Designing a minibinder against a Leptospiraceae phage tail protein

The target is a phage tail protein from Leptospiraceae.

Target sequence: MPDKIFDLDQLTVNFIVDGAPIDGSAGLVIDGDFLKIAKETAEETKTRKGTKGESYTVLSVEDNIRNVEISYLPGSSMIPVLQAIRQNKKSFGLAITNNSSPKYKFFAPSCTIADEPETVVNGKDGFKDYMFKIRCSDSDQIWSE

Starting binder sequence: SEELLKKLYEYFAEIEEYDPDYDADLFQYESPDGYMYAIFIGNRNFVVVAKTEDEILEKAVAVARDFLEKLRQ

Nothing here is measured in an experiment: all structures and binding effects are computational predictions.

Q: If the starting binder acquires D21→L in a loop and F40→W in strand 2, which way is binding predicted to move?

A: Sharply downward. In the parent sequence, the best design so far, D21 makes a backbone hydrogen bond to target N99, and F40 rests against target A95, T97, K105 and F107. The variant cannot be placed reliably on the target and is dropped. Tryptophan may be too bulky, but either substitution could be responsible.

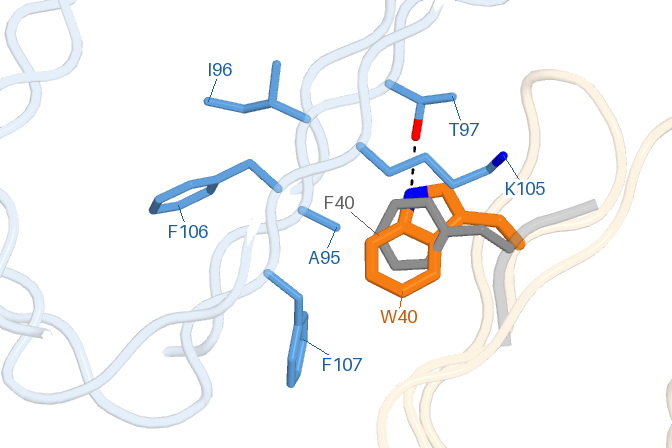
F40→W near target A95, T97, K105 and F107, with the old side chain gray, the new one orange and target residues blue. Only one of the repeated predictions is pictured each time, with dashes for its possible hydrogen bonds; only those that persist from model to model count as bonds in the text.

Q: Is the predicted effect on affinity of F27→I in strand 1 and N43→K in a loop positive, negative or null?

A: Positive, and both enter the parent sequence. The smaller I27 keeps phenylalanine's contacts with target F107, D140 and I142 but leaves K105 and Q141. K43 retains the backbone hydrogen bond to target T12, adds one to the backbone of target D9, and lies against target Q10 and N99. Lysine's reach may help, though the credit cannot be divided.

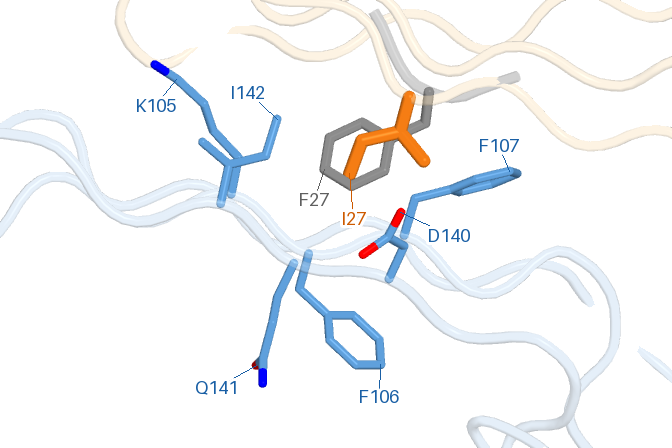
F27→I near target F107, D140 and I142.

Q: Are D25→N, K43→N and R44→N likely to strengthen binding?

A: No, they are predicted to weaken it and are discarded. In strand 1, N25 offers target K105 a hydrogen bond in place of a salt bridge. N43 loses contact with target N99, while position 44 grazes target T97 either way. The missing charge pair is one plausible cause.

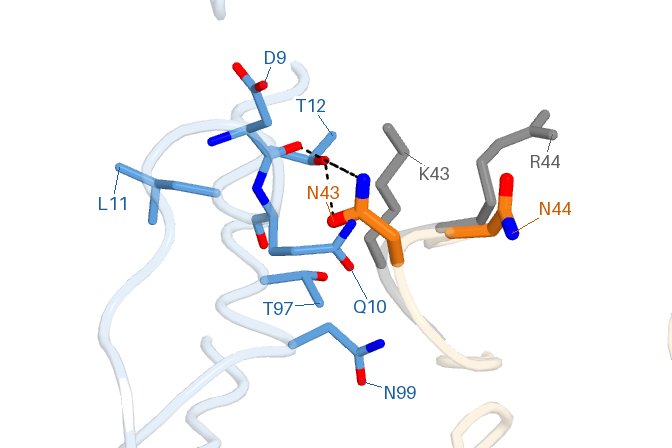
K43→N and R44→N near target D9, Q10, T12 and T97.

Q: Suppose the parent sequence takes D23→G and F40→L. Where does predicted binding go?

A: Far downward, so neither stays. Loop residue D23 normally touches target K103, pairs with target K105 and hydrogen-bonds to target S144, while F40 sits against target K105 and F106. No dependable complex emerges. Glycine removes a charged side chain and leucine an aromatic ring, and either loss could matter.

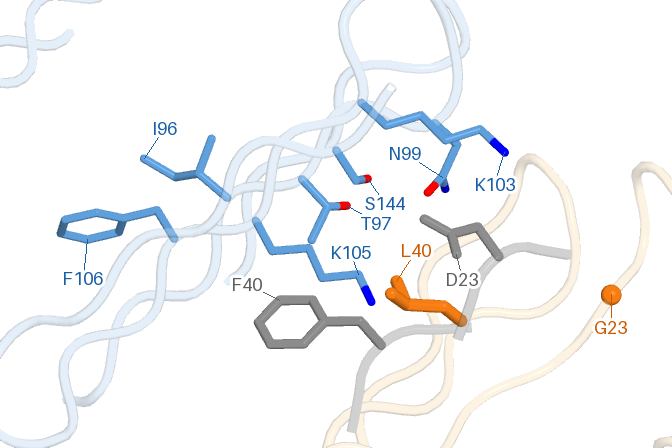
F40→L and D23→G near target K103, K105, F106 and S144.

Q: Does N45→E, in strand 3, have a positive, negative or null effect on computed affinity?

A: Strongly negative, so N45 remains. Its amide hydrogen-bonds to target N14 and T97 and fits against target A95. With glutamate, the binding arrangement is uncertain. A longer, charged side chain that cannot donate hydrogen bonds probably suits this spot poorly.

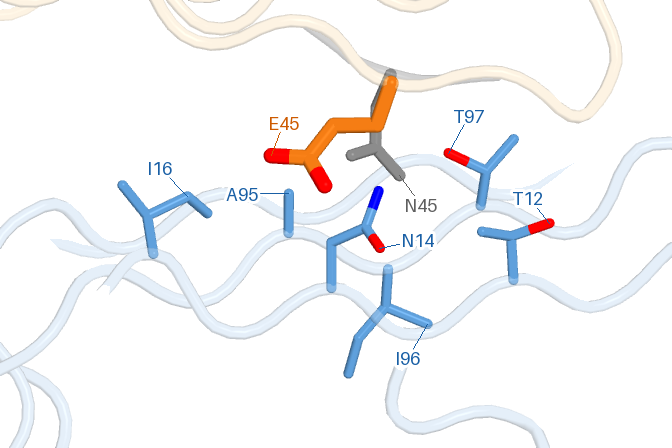
N45→E, laid onto the earlier design's pose, near target N14, A95 and T97.

Q: Is Y29→H, in strand 1, likely to strengthen binding?

A: Yes, predicted binding improves, and H29 is carried forward. Histidine touches target P109 and D138 as tyrosine does, but lacks the hydrogen bond to D138. The contacts do not explain the gain.

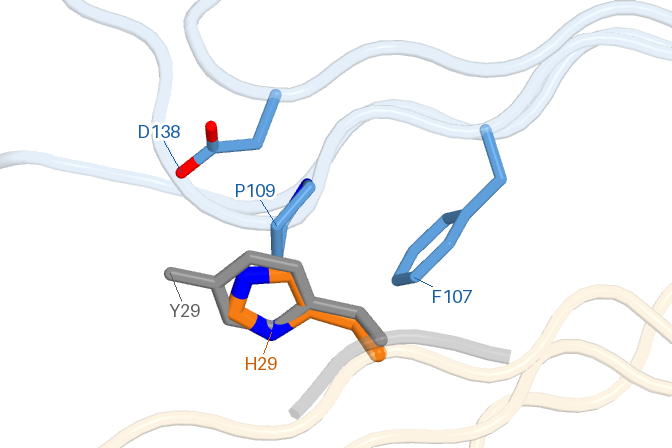
Y29→H near target F107, P109 and D138.

Q: If the parent sequence acquires F40→Y, which way does modelled binding move?

A: Steeply downward, and F40 stays. Tyrosine still meets target T97 and K105, but exchanges packing against target F106 for a hydrogen bond to its backbone. That bond may not repay the cost of burying a hydroxyl in a snug site.

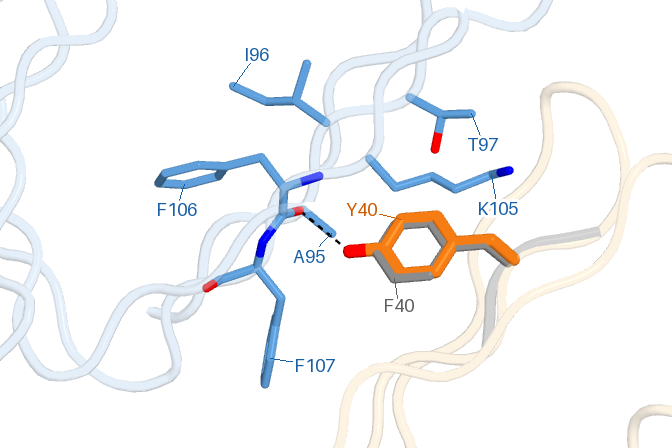
F40→Y near target T97, K105 and F106.

Q: Is the combined effect of H29→Y, E30→N and K43→N on predicted affinity positive, negative or null?

A: Negative, so none is kept. Either ring at 29 touches target P109 and D138, and neighboring position 30 has no lasting target contact. N43 gives up lysine's salt bridge and hydrogen bond with target D9, a plausible cause that this variant does not isolate.

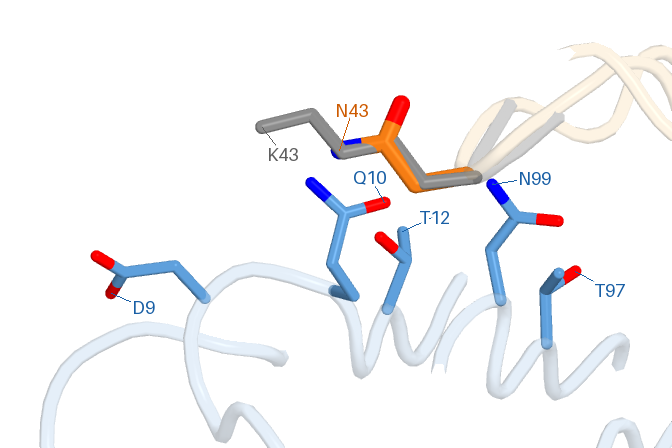
K43→N near target D9, Q10 and T12.

Q: Is L26→E, in strand 1, likely to tighten binding?

A: No, predicted binding is much weaker, and L26 is retained. Both residues only brush target I142, so contacts offer little explanation. Replacing a hydrophobic side chain with a charge might unsettle the binder's own fold.

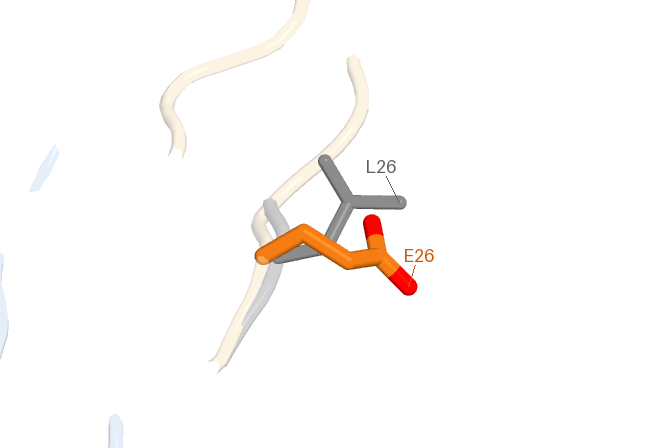
L26→E, with no target residue close enough to be drawn.

Q: With H29→R, F40→D and N45→Q together, which direction does computed binding take?

A: Far downward, and all are rejected. In the parent sequence, H29 meets target P109 and D138, F40 meets target T97, K105 and F106, and N45 bonds to target N14 and T97. Altering them together leaves no trustworthy model of the complex and no single culprit.

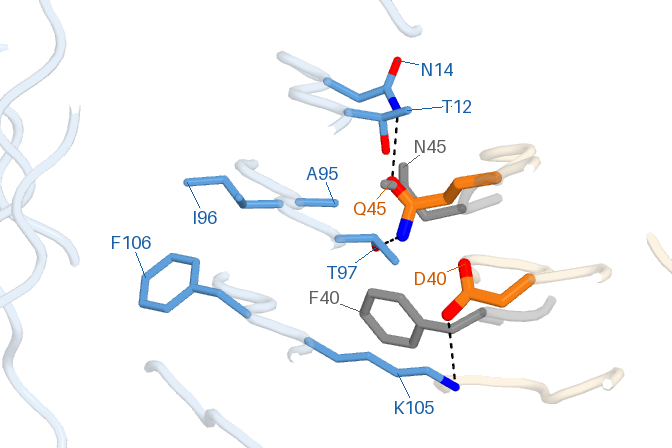
N45→Q and F40→D near target N14, T97, K105 and F106.

Q: Is H29→V positive, negative or null for predicted affinity?

A: Negative by a wide margin, so H29 stays. Valine keeps the contacts with target P109 and D138 and adds F107, while binder I27 gains target K105 and Q141. These additions do not explain the loss. Perhaps a flat ring fits here better than a short, branched side chain.

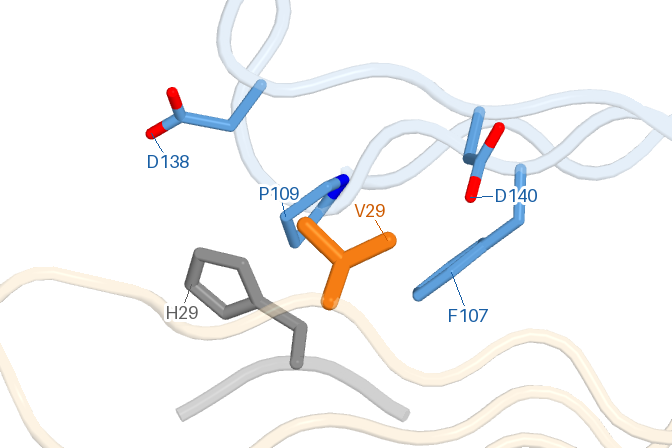
H29→V near target F107, P109 and D138.

Q: Is N45→R likely to strengthen binding?

A: No, it is predicted to weaken binding greatly and is dropped. The small amide that bonds to target N14 and T97 gives way to a long cation, and the binder finds no convincing placement. Since glutamate also fares badly, the site probably favors a compact, neutral residue.

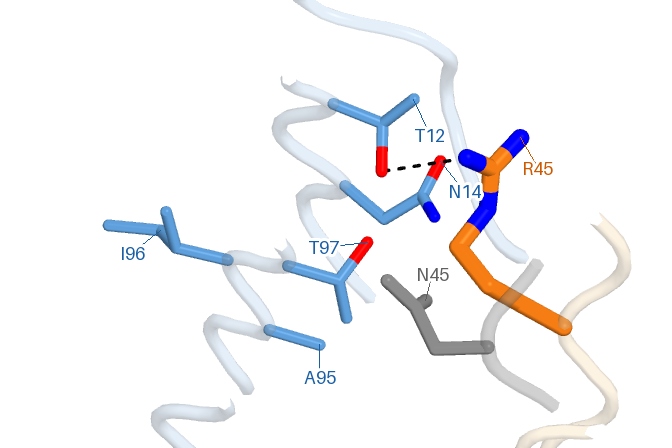
N45→R near target N14, A95 and T97.

Q: Suppose I39→V enters strand 2 and R44→E enters strand 3. Which way is binding expected to move?

A: Upward, and both join the parent sequence. Position 39 has no persistent target contact before or after, and position 44 still only skims target T97. Binder D25 even loses its salt bridge to target K105, so the contacts leave this gain unexplained.

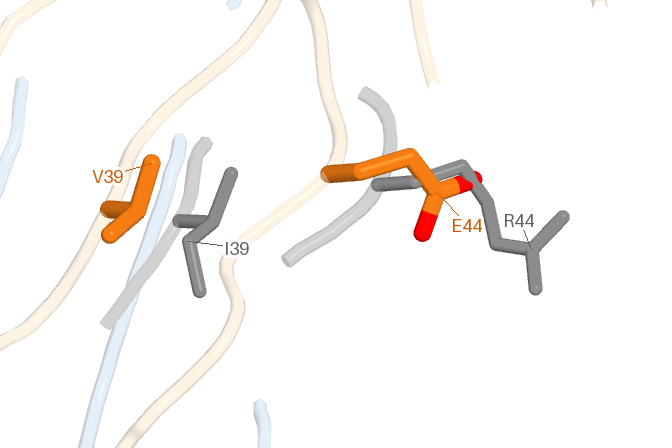
R44→E and I39→V, with no target residue near enough to be drawn.

Q: Is the modelled effect of A38→Y, in strand 2, on affinity positive, negative or null?

A: Heavily negative, so A38 remains. Its methyl group sits against target F107, where a tyrosine ring probably has no room. The variant yields no reliable bound structure.

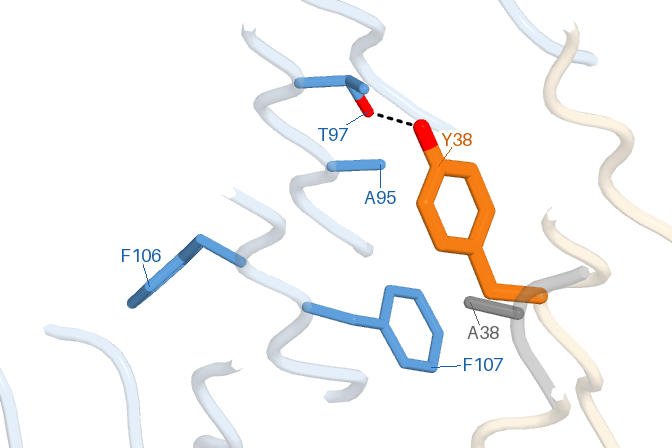
A38→Y near target A95, F106 and F107.

Q: Are D21→E and I27→K likely to improve binding?

A: No, predicted binding falls, and neither is kept. E21 adds a salt bridge to target K103, and K27 adds one to target D140 while still touching target F107 and I142. Placing a charge beside those hydrophobic residues may cost more than the new pairs return, though the substitutions are not tested separately.

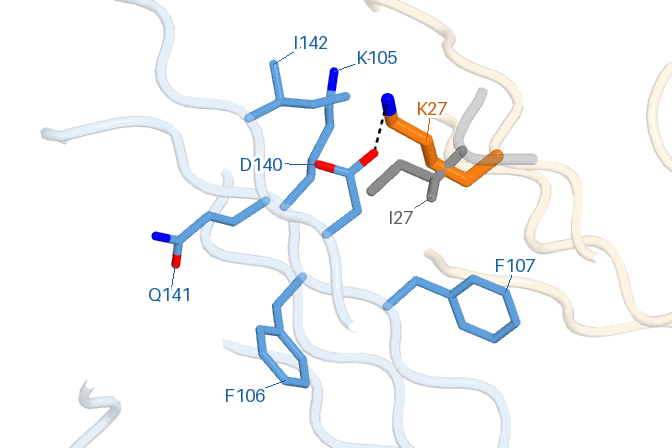
I27→K near target F107, D140 and I142.

Q: If the parent sequence acquires E10→R in helix 1, H29→Y in strand 1 and V49→Q in strand 3, where does predicted binding go?

A: Upward, and all are carried forward. Y29 keeps histidine's packing against target P109 and D138 and regains the hydrogen bond to D138. Binder positions 10 and 49 make no sustained target contact. Elsewhere, binder D21 and D25 gain salt bridges to target K103 and K105 respectively, and binder D23 gains a backbone hydrogen bond to K105. Because Y29→H alone helped earlier, tyrosine cannot simply take the credit.

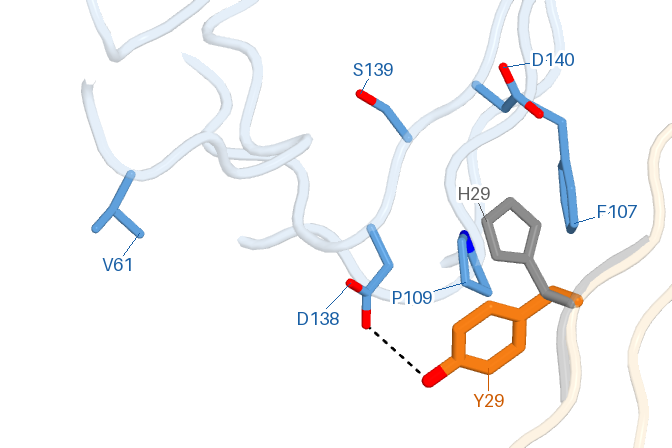
H29→Y near target F107, P109 and D138.

Q: Is the effect of F40→I on computed affinity positive, negative or null?

A: Strongly negative, and F40 stays. Without the ring that lies against target K105 and F106, the binder's placement becomes uncertain. Every replacement tried here, alone or in company, fares badly, suggesting that phenylalanine's shape matters as well as its nonpolar character.

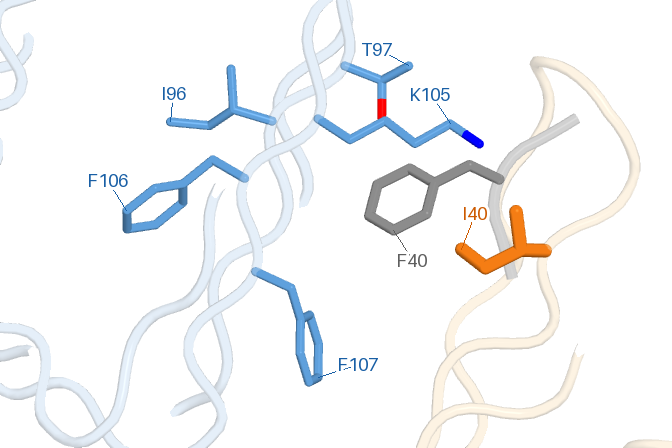
F40→I near target T97, K105 and F106.

The best design carries E10→R, F27→I, I39→V, N43→K, R44→E and V49→Q, with position 29 back at tyrosine. It is predicted to bind far better than the starting binder, through a confidently modelled interface.

Final binder sequence: SEELLKKLYRYFAEIEEYDPDYDADLIQYESPDGYMYAVFIGKENFVVQAKTEDEILEKAVAVARDFLEKLRQ

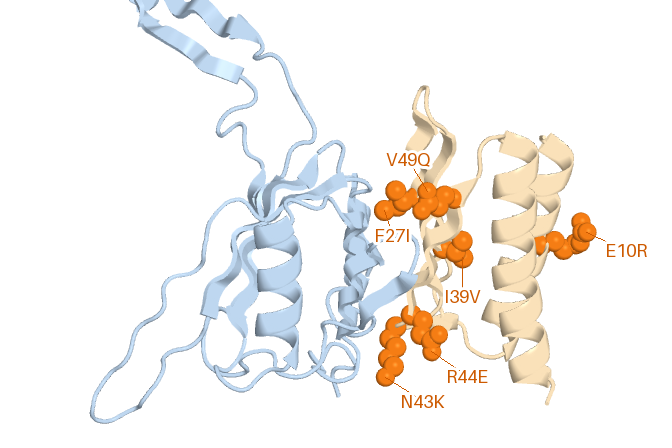
The final complex, with the target pale blue, the binder pale orange and side chains that differ from the start as orange spheres.

Against this target, the predictions favor binder strands that present closely fitted hydrophobic side chains: phenylalanine at 40 against target K105 and F106, a small residue at 38 against target F107, and I27, M36 and V47 around that same ring, although the last two are never varied. They also favor asparagine at 45 for target N14 and T97, and histidine or tyrosine at 29 beside target P109 and D138.

Around this center, the favored designs keep acidic residues at 21, 23 and 25 facing target K103 and K105, and lysine at 43 reaching target D9 and Q10, though this evidence comes from combined substitutions. The predictions disfavor bulk at 38, long charged residues at 45, valine at 29, glutamate at 26 and every tested replacement of F40. Extra contacts or salt bridges alone do not guarantee better predicted binding.